Q: What are the two sequences?

A: The target is the bacterial sulfurtransferase complex subunit TusB: MAMLHIVNKSPFERVAFESCLNHASAGDSILMIEDAAVGAVKNTRFSESIEAALKDKSVYVLSGDLAARGLSEDRIITGVTAVDYAGFVDLTVDNDTTQSWL

The starting binder is a nanobody, numbered sequentially along its chain: QVQLQESGGGLVQAGSSLRLACAATGSISYIYYMGWYRQAPGKQRGMVAIILSDGRAHYADSVKGRFTISRDNAKNTVYLQMNSLKPEDTATYYCHALAAGADAPPGIFDAYWGQGTQVTVSS

Q: Where does the binder sit?

A: Its CDRs and several framework residues cover the target's helix from Tyr85 to Asp94, while CDR3 also runs along the target's strand from Thr97 to Ser100. All structures and binding outcomes here are computed predictions, not measurements. Each mutant changes the binder and is compared with the baseline, the best design so far.

Q: Is Ile108 to Tyr, in CDR3, predicted to be favourable or unfavourable for binding?

A: Strongly unfavourable. Ile108 rests against the target's Thr97 and Gln99, and with tyrosine no reliable complex emerges. A bulky ring may fit poorly beside this strand.

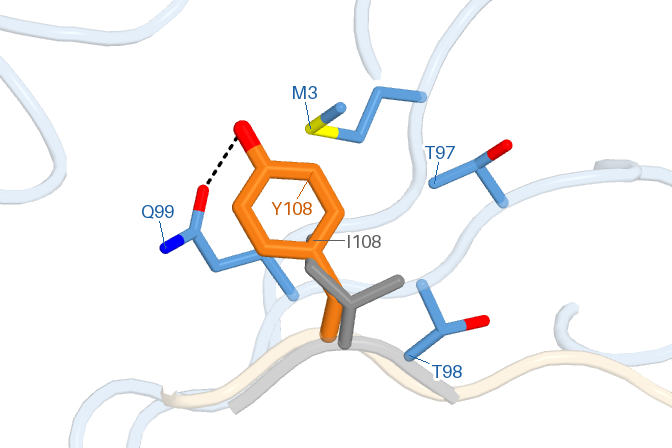
Ile108 to Tyr near the target's Thr97, Thr98 and Gln99, with the old side chain gray, the new one orange and target residues blue. These views use one predicted model apiece and draw its polar contacts as dashes; the discussion ignores those that don't recur across predictions.

Q: Should I expect Tyr30 to Ile with Gly107 to Ser to boost binding?

A: Yes, a boost is likely, and this mutant becomes the baseline. CDR1 position 30 has no lasting contact either way. In CDR3, Ser107 keeps glycine's backbone pairing with the target's Ser100 and adds a hydrogen bond to its Gln99, while the binder's Leu98 gains contact with the target's Thr98. The new bond may help, but neither change is tested alone.

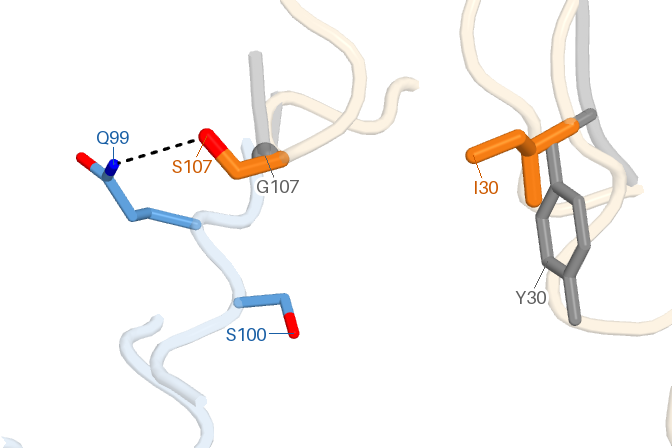
Gly107 to Ser and Tyr30 to Ile, with the target's Gln99 and Ser100.

Q: Is a mutant with Ser107 to Gly, Ile108 to Gln and Asp110 to His predicted to bind worse than the baseline?

A: No, they're comparable, so the baseline stays. Position 107 loses its hydrogen bond to the target's Gln99, but the binder's Gln108 and Pro106 backbone each form one. His110 trades aspartate's bond to the target's Thr97 for packing there and a bond to the target's Asp96 backbone. These CDR3 gains and losses may cancel.

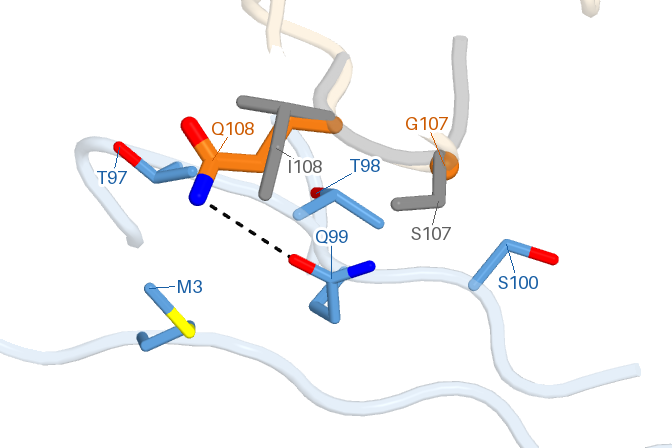
Ser107 to Gly and Ile108 to Gln beside the target's Thr97 to Ser100.

Q: Does Tyr33 to Phe with Phe109 to Tyr outperform the baseline in predicted binding?

A: No, it underperforms badly, with no dependable binding position. Tyr33 in CDR1 loses the hydroxyl that bonds to the target's Thr92. Phe109 in CDR3, which pairs with the backbone of the target's Thr98 and lies against its Ser100, gains a hydroxyl. Either could be responsible.

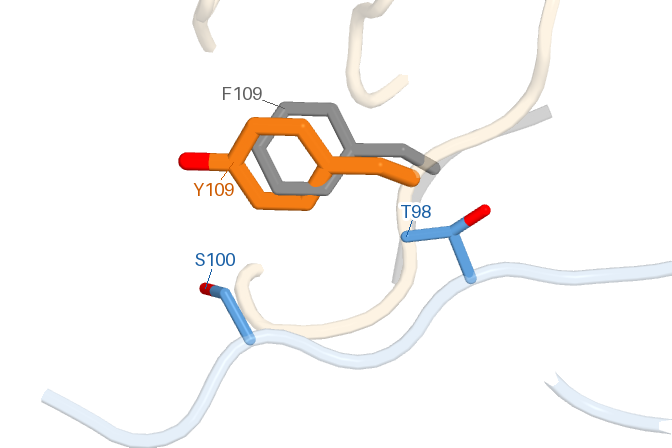
Phe109 to Tyr beside the target's Thr98 and Ser100.

Q: How do the predictions rate Ser107 to Gly with Asp110 to His, favourable or unfavourable?

A: Neither; it looks neutral and is not kept. Gly107 bonds to the target's Gln99 and Ser100 through its backbone, so serine seems dispensable. His110 again engages the target's Asp96 and Thr97. The binder's Ile108 regains the target's Thr97, while its Tyr32 loses the target's Phe88.

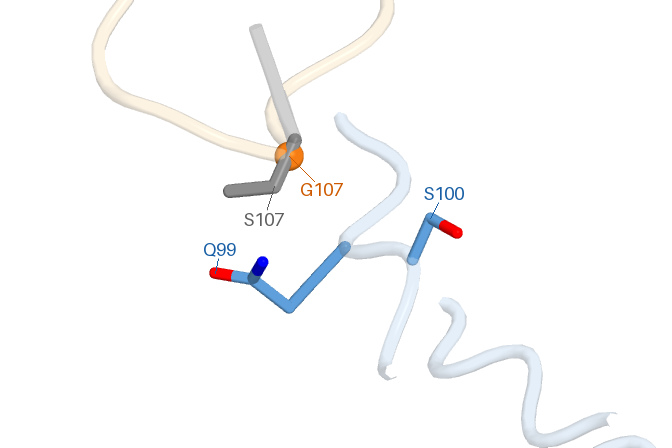
Ser107 to Gly beside the target's Gln99 and Ser100.

Q: Should I expect Leu98 to Lys to boost binding?

A: No, expect a steep decline. This CDR3 leucine nestles against the target's Thr92 and Thr98, between helix and strand, and the lysine mutant cannot be placed with confidence. Burying a charge there is probably costly.

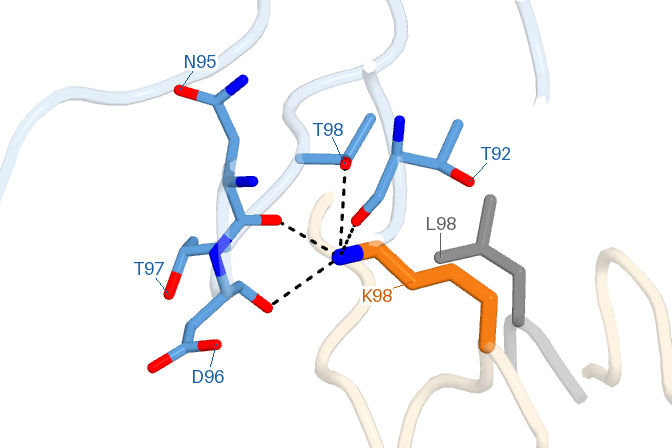
Leu98 to Lys near the target's Thr92, Asp96 and Thr98.

Q: Is the mutant combining His58 to Met, Leu98 to His and Ile108 to His modelled as a worse binder?

A: Yes, far worse, and its placement is uncertain. It removes the CDR2 ring that touches the target's Tyr85, and puts polar rings where aliphatic side chains meet the target's Thr92, Thr98 and Gln99. Lost hydrophobic packing is plausible, but no single change can be blamed.

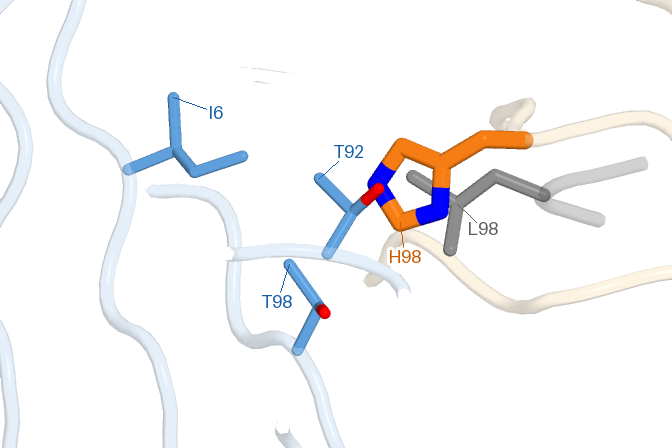
Leu98 to His near the target's Ile6, Thr92 and Thr98.

Q: Is His96 to Trp expected to outperform the baseline?

A: No, it falls far short, without a credible complex. His96, at the base of CDR3, touches the target's Val93 in the baseline. Tryptophan's double ring is probably too large for the space against the helix.

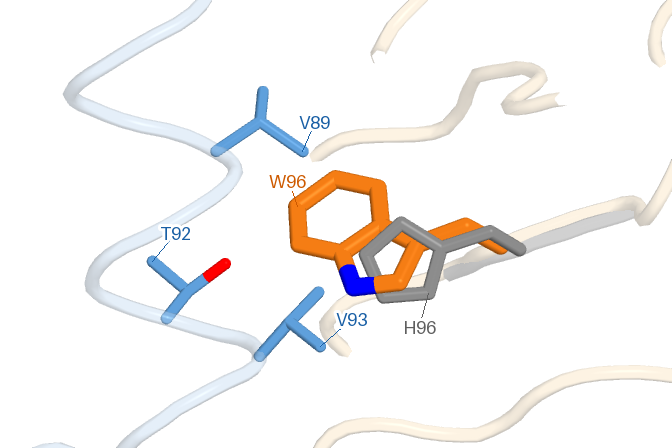
His96 to Trp, overlaid on the baseline's pose, near the target's Val89, Thr92 and Val93.

Q: Do Tyr33 to Phe, Leu98 to Phe and Phe109 to His together look favourable or unfavourable in the predictions?

A: Very unfavourable; no trustworthy arrangement appears. The hydroxyl bond to the target's Thr92 is removed, a larger ring replaces the leucine beside that threonine, and the ring against the target's Ser100 becomes polar. Their separate effects are unknown.

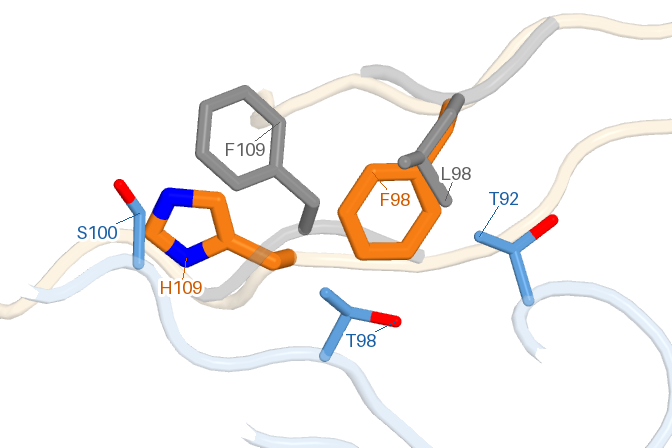
Phe109 to His and Leu98 to Phe, overlaid on the baseline's pose, near the target's Thr92, Thr98 and Ser100.

Q: Should I expect a boost from Tyr32 to Trp with Leu52 to Phe?

A: No, expect a decline. Trp32 in CDR1 leaves the target's Phe88 for its Ile6, Ser100 and Leu102. In CDR2, where leucine only grazes the target's Tyr85, Phe52 presses on both Tyr85 and Phe88. However, the binder's Tyr37, Met47 and Ile50 lose the target's Val93, Val89 and Tyr85, respectively. The larger rings may lever the binder away from the helix.

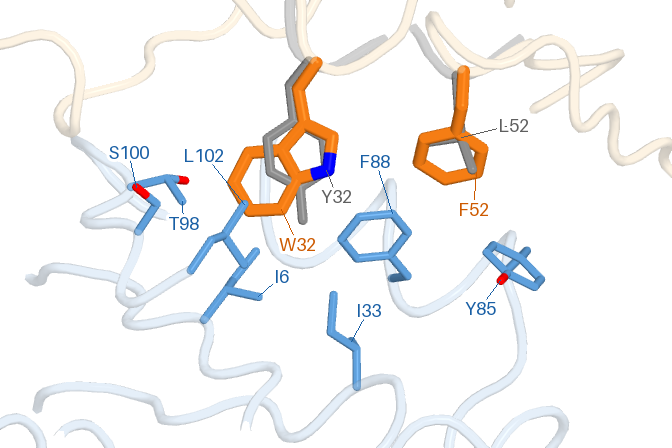
Tyr32 to Trp and Leu52 to Phe among the target's Ile6, Tyr85, Phe88, Ser100 and Leu102.

Q: Is predicted binding worse with Tyr32 to His, His96 to Tyr and Leu98 to Val?

A: Yes, much worse, with no convincing complex. The original residues touch the target's Phe88, Val93 and the Thr92 and Thr98 pair, respectively. Tyrosine may crowd position 96, as tryptophan seems to, or the smaller residues may leave gaps.

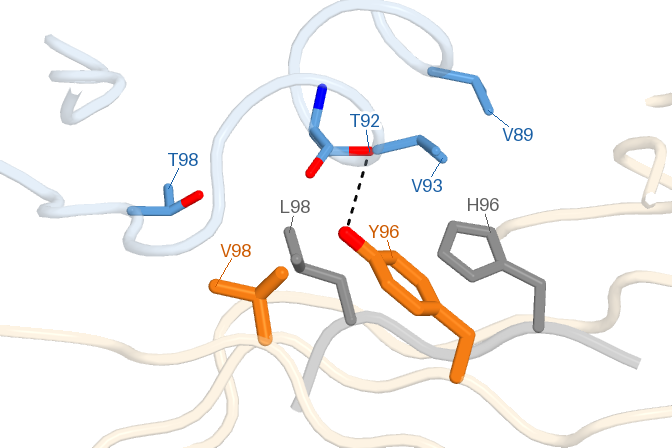
His96 to Tyr and Leu98 to Val near the target's Val89, Thr92, Val93 and Thr98.

Q: Does Asp110 to Ala outperform the baseline in modelled binding?

A: No, it underperforms. Alanine cannot make aspartate's hydrogen bond to the target's Thr97, and the binder's His96 and Leu98 lose the target's Val93 and Thr98. Since histidine is tolerated here in combinations, a polar anchor for CDR3 seems to matter more than negative charge.

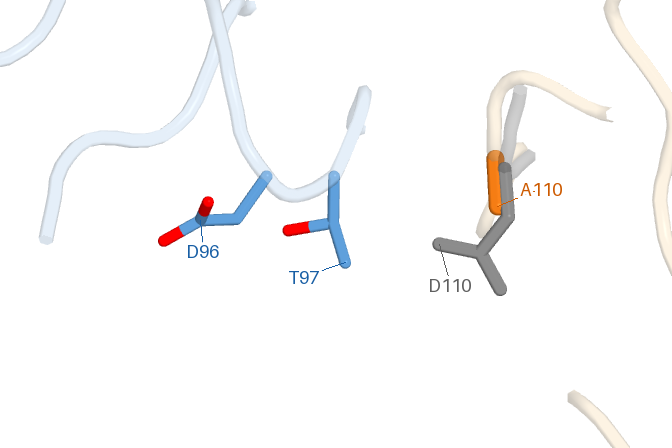
Asp110 to Ala beside the target's Asp96 and Thr97.

Q: Is Tyr32 to Asn with Phe109 to Glu computed to be favourable or unfavourable?

A: Heavily unfavourable, and the binder has no clear position. Aromatic rings against the target's Phe88 and Ser100 give way to a small amide and a charged side chain. Both probably pack poorly there, though their effects cannot be separated.

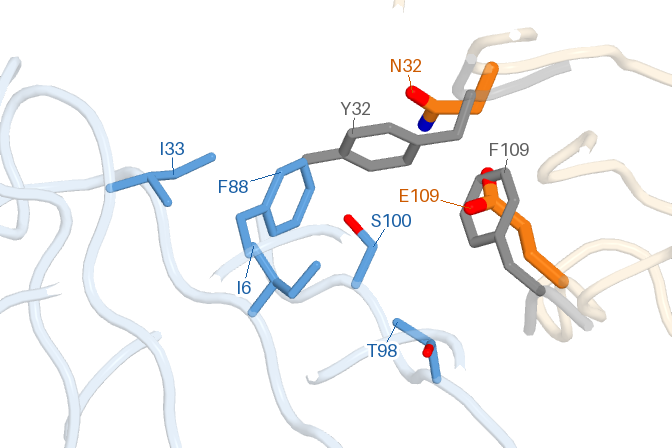
Phe109 to Glu and Tyr32 to Asn, overlaid on the baseline's pose, near the target's Ile6, Phe88, Thr98 and Ser100.

Q: Should I expect Ala57 to Pro, Ser107 to Gly and Ile108 to Gln to boost binding?

A: Yes, a boost is likely, and all three enter the baseline. Gly107 keeps the pairing with the target's Ser100 but loses the bond to its Gln99, which the binder's Pro106 backbone picks up. Position 108 shifts its packing from the target's Gln99 to Thr97. Neither alanine nor proline at 57 holds a contact, though proline might stiffen CDR2. The same two CDR3 changes look neutral alongside His110, so the contacts leave the gain unexplained.

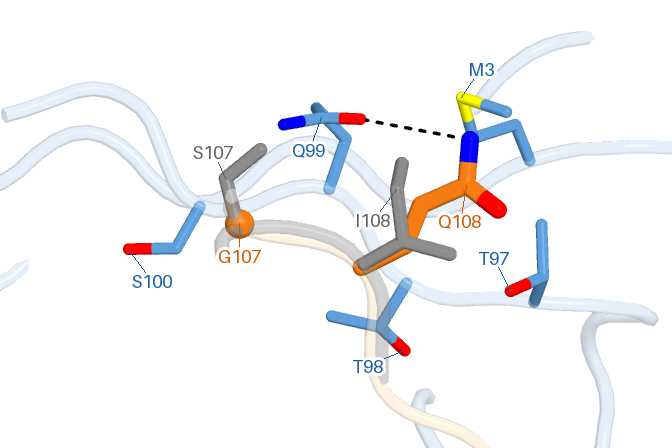
Ser107 to Gly and Ile108 to Gln along the target's Thr97 to Ser100.

Q: Is the His96 to Leu mutant predicted to bind worse than this baseline?

A: No, it's better, and becomes the baseline. Leucine keeps the contact with the target's Val93. The binder's Tyr33 adds packing on the target's Thr92, and framework Arg45 forms a salt bridge with the target's Asp94. A compact hydrophobic side chain probably suits the valine better than histidine or bulkier rings, letting the binder settle onto the helix.

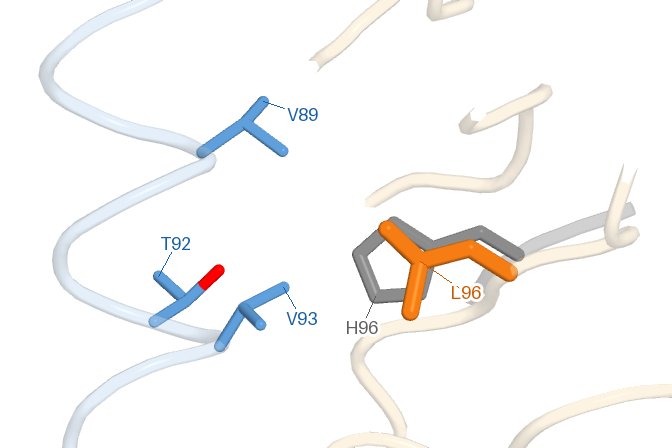
His96 to Leu near the target's Val89, Thr92 and Val93.

Q: Is Tyr33 to Phe alone expected to outperform the baseline?

A: No, it underperforms by a wide margin. Tyrosine touches the target's Phe88, Val89 and Thr92 and hydrogen-bonds to Thr92; phenylalanine retains only Val89. The binder's Arg45 salt bridge also goes, and its Ile50 replaces Met47 against the target's Tyr85. The hydroxyl appears to hold the ring in place, and its loss could account for the earlier mutants carrying Phe33.

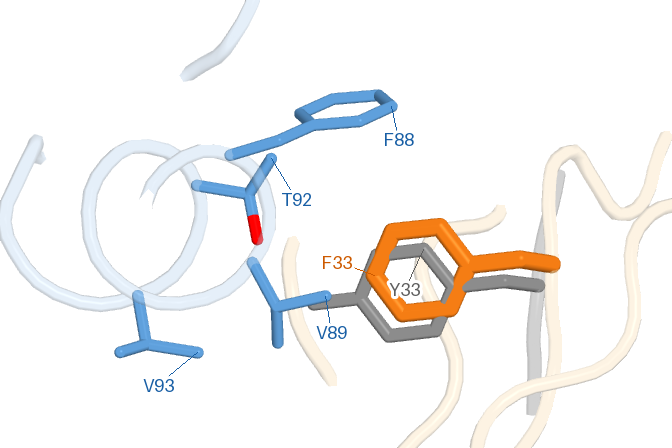
Tyr33 to Phe near the target's Phe88, Val89, Thr92 and Val93.

Q: Are Tyr33 to Arg, Gly107 to Lys and Phe109 to Ser favourable or unfavourable for predicted binding?

A: Sharply unfavourable, with no reliable docking. The mutant gives up the tyrosine anchored on the target's Thr92 and the ring against its Ser100, and adds a long charged side chain where the backbones pair. Helix and strand contacts may both suffer.

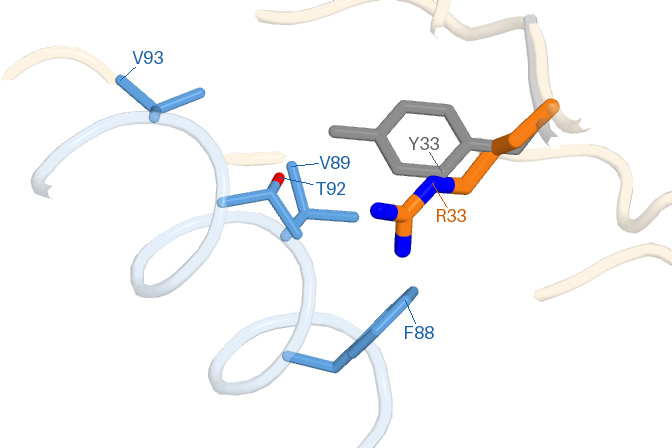
Tyr33 to Arg, overlaid on the baseline's pose, near the target's Phe88, Val89, Thr92 and Val93.

Q: Should I expect Pro106 to Asp to boost binding?

A: No, expect no change, and proline stays. Both residues bond to the target's Gln99 through the CDR3 backbone, which probably makes the side chain less important.

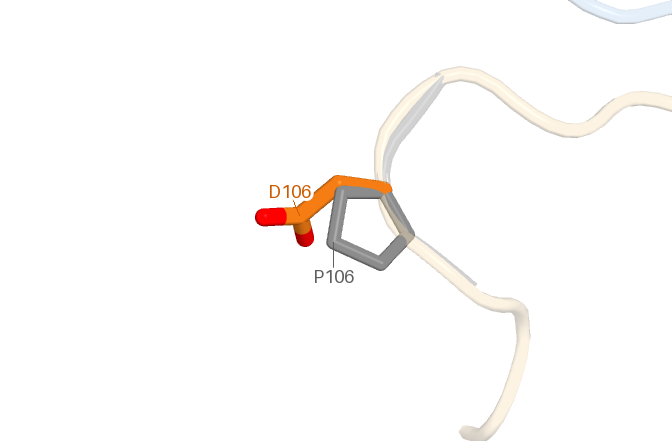
Pro106 to Asp, with no target residue near enough to be drawn.

Q: Is the mutant with Leu98 to Tyr, Pro106 to Leu and Gly107 to Pro predicted to bind worse?

A: Yes, far worse. Tyr98 keeps the target's Thr92, reaches its Ile6 and bonds to its Thr98, while the binder's Tyr32 and Ala111 gain the target's Glu34 and Val93. But Leu106 only leans on the target's Gln99, and Pro107, lacking a backbone NH, no longer pairs with its Ser100. The binder's Phe109 and Asp110 lose their bonds to the target's Thr97, and Met47 loses the target's Tyr85. The disrupted strand bonding probably outweighs the additions.

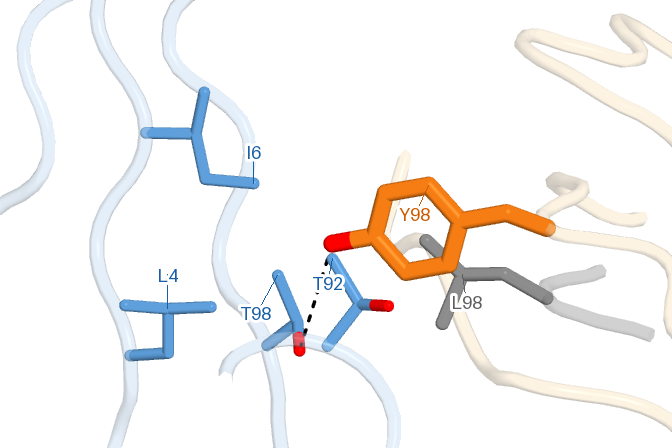
Leu98 to Tyr near the target's Leu4, Ile6, Thr92 and Thr98.

Q: Which design comes out best?

A: The baseline established by His96 to Leu. It also carries Tyr30 to Ile, Ala57 to Pro and Ile108 to Gln, with glycine restored at 107. Its interface is modelled confidently, and it is predicted to bind far better than the start: QVQLQESGGGLVQAGSSLRLACAATGSISIIYYMGWYRQAPGKQRGMVAIILSDGRPHYADSVKGRFTISRDNAKNTVYLQMNSLKPEDTATYYCLALAAGADAPPGQFDAYWGQGTQVTVSS

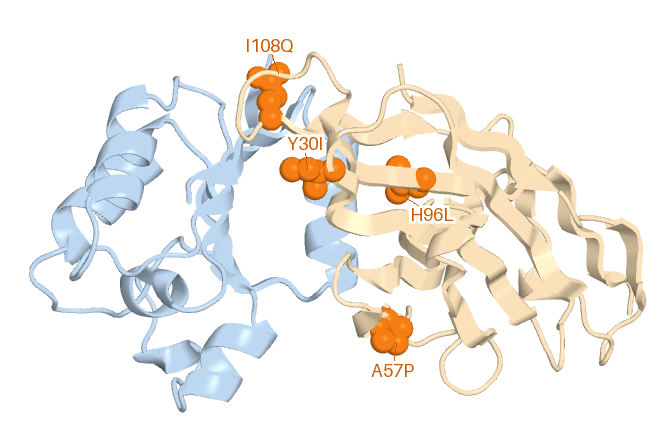
The final complex, with the target pale blue, the binder pale orange and side chains that differ from the start as orange spheres.

Q: What does this target want from a binder?

A: On the helix, the predictions favour close hydrophobic packing with a few polar links. The binder's Tyr33 needs its hydroxyl for the target's Thr92, and leucines at 96 and 98 suit the target's Val93 and Thr92. The binder's Tyr32, Tyr37, Met47, Ile50, Leu52, His58 and Trp113 complete the cover, while Tyr37 and Arg45 engage the target's Asp90 and Asp94.

Along the strand, they favour CDR3 backbone pairing, from the binder's Gly107 and Phe109 to the target's Ser100 and Thr98, with a hydrogen-bonding side chain at 110. Binder position 107 accepts glycine or serine, 108 isoleucine or glutamine, and 106 proline or aspartate.

They disfavour phenylalanine at binder position 33, tryptophan at 96, lysine at 98, tyrosine at 108 and alanine at 110. Proline at 107, larger rings at 32 and 52, and replacements for Phe109 also look risky, though these appear only in combinations. New contacts seem to offer little when they cost the existing helix packing or strand pairing.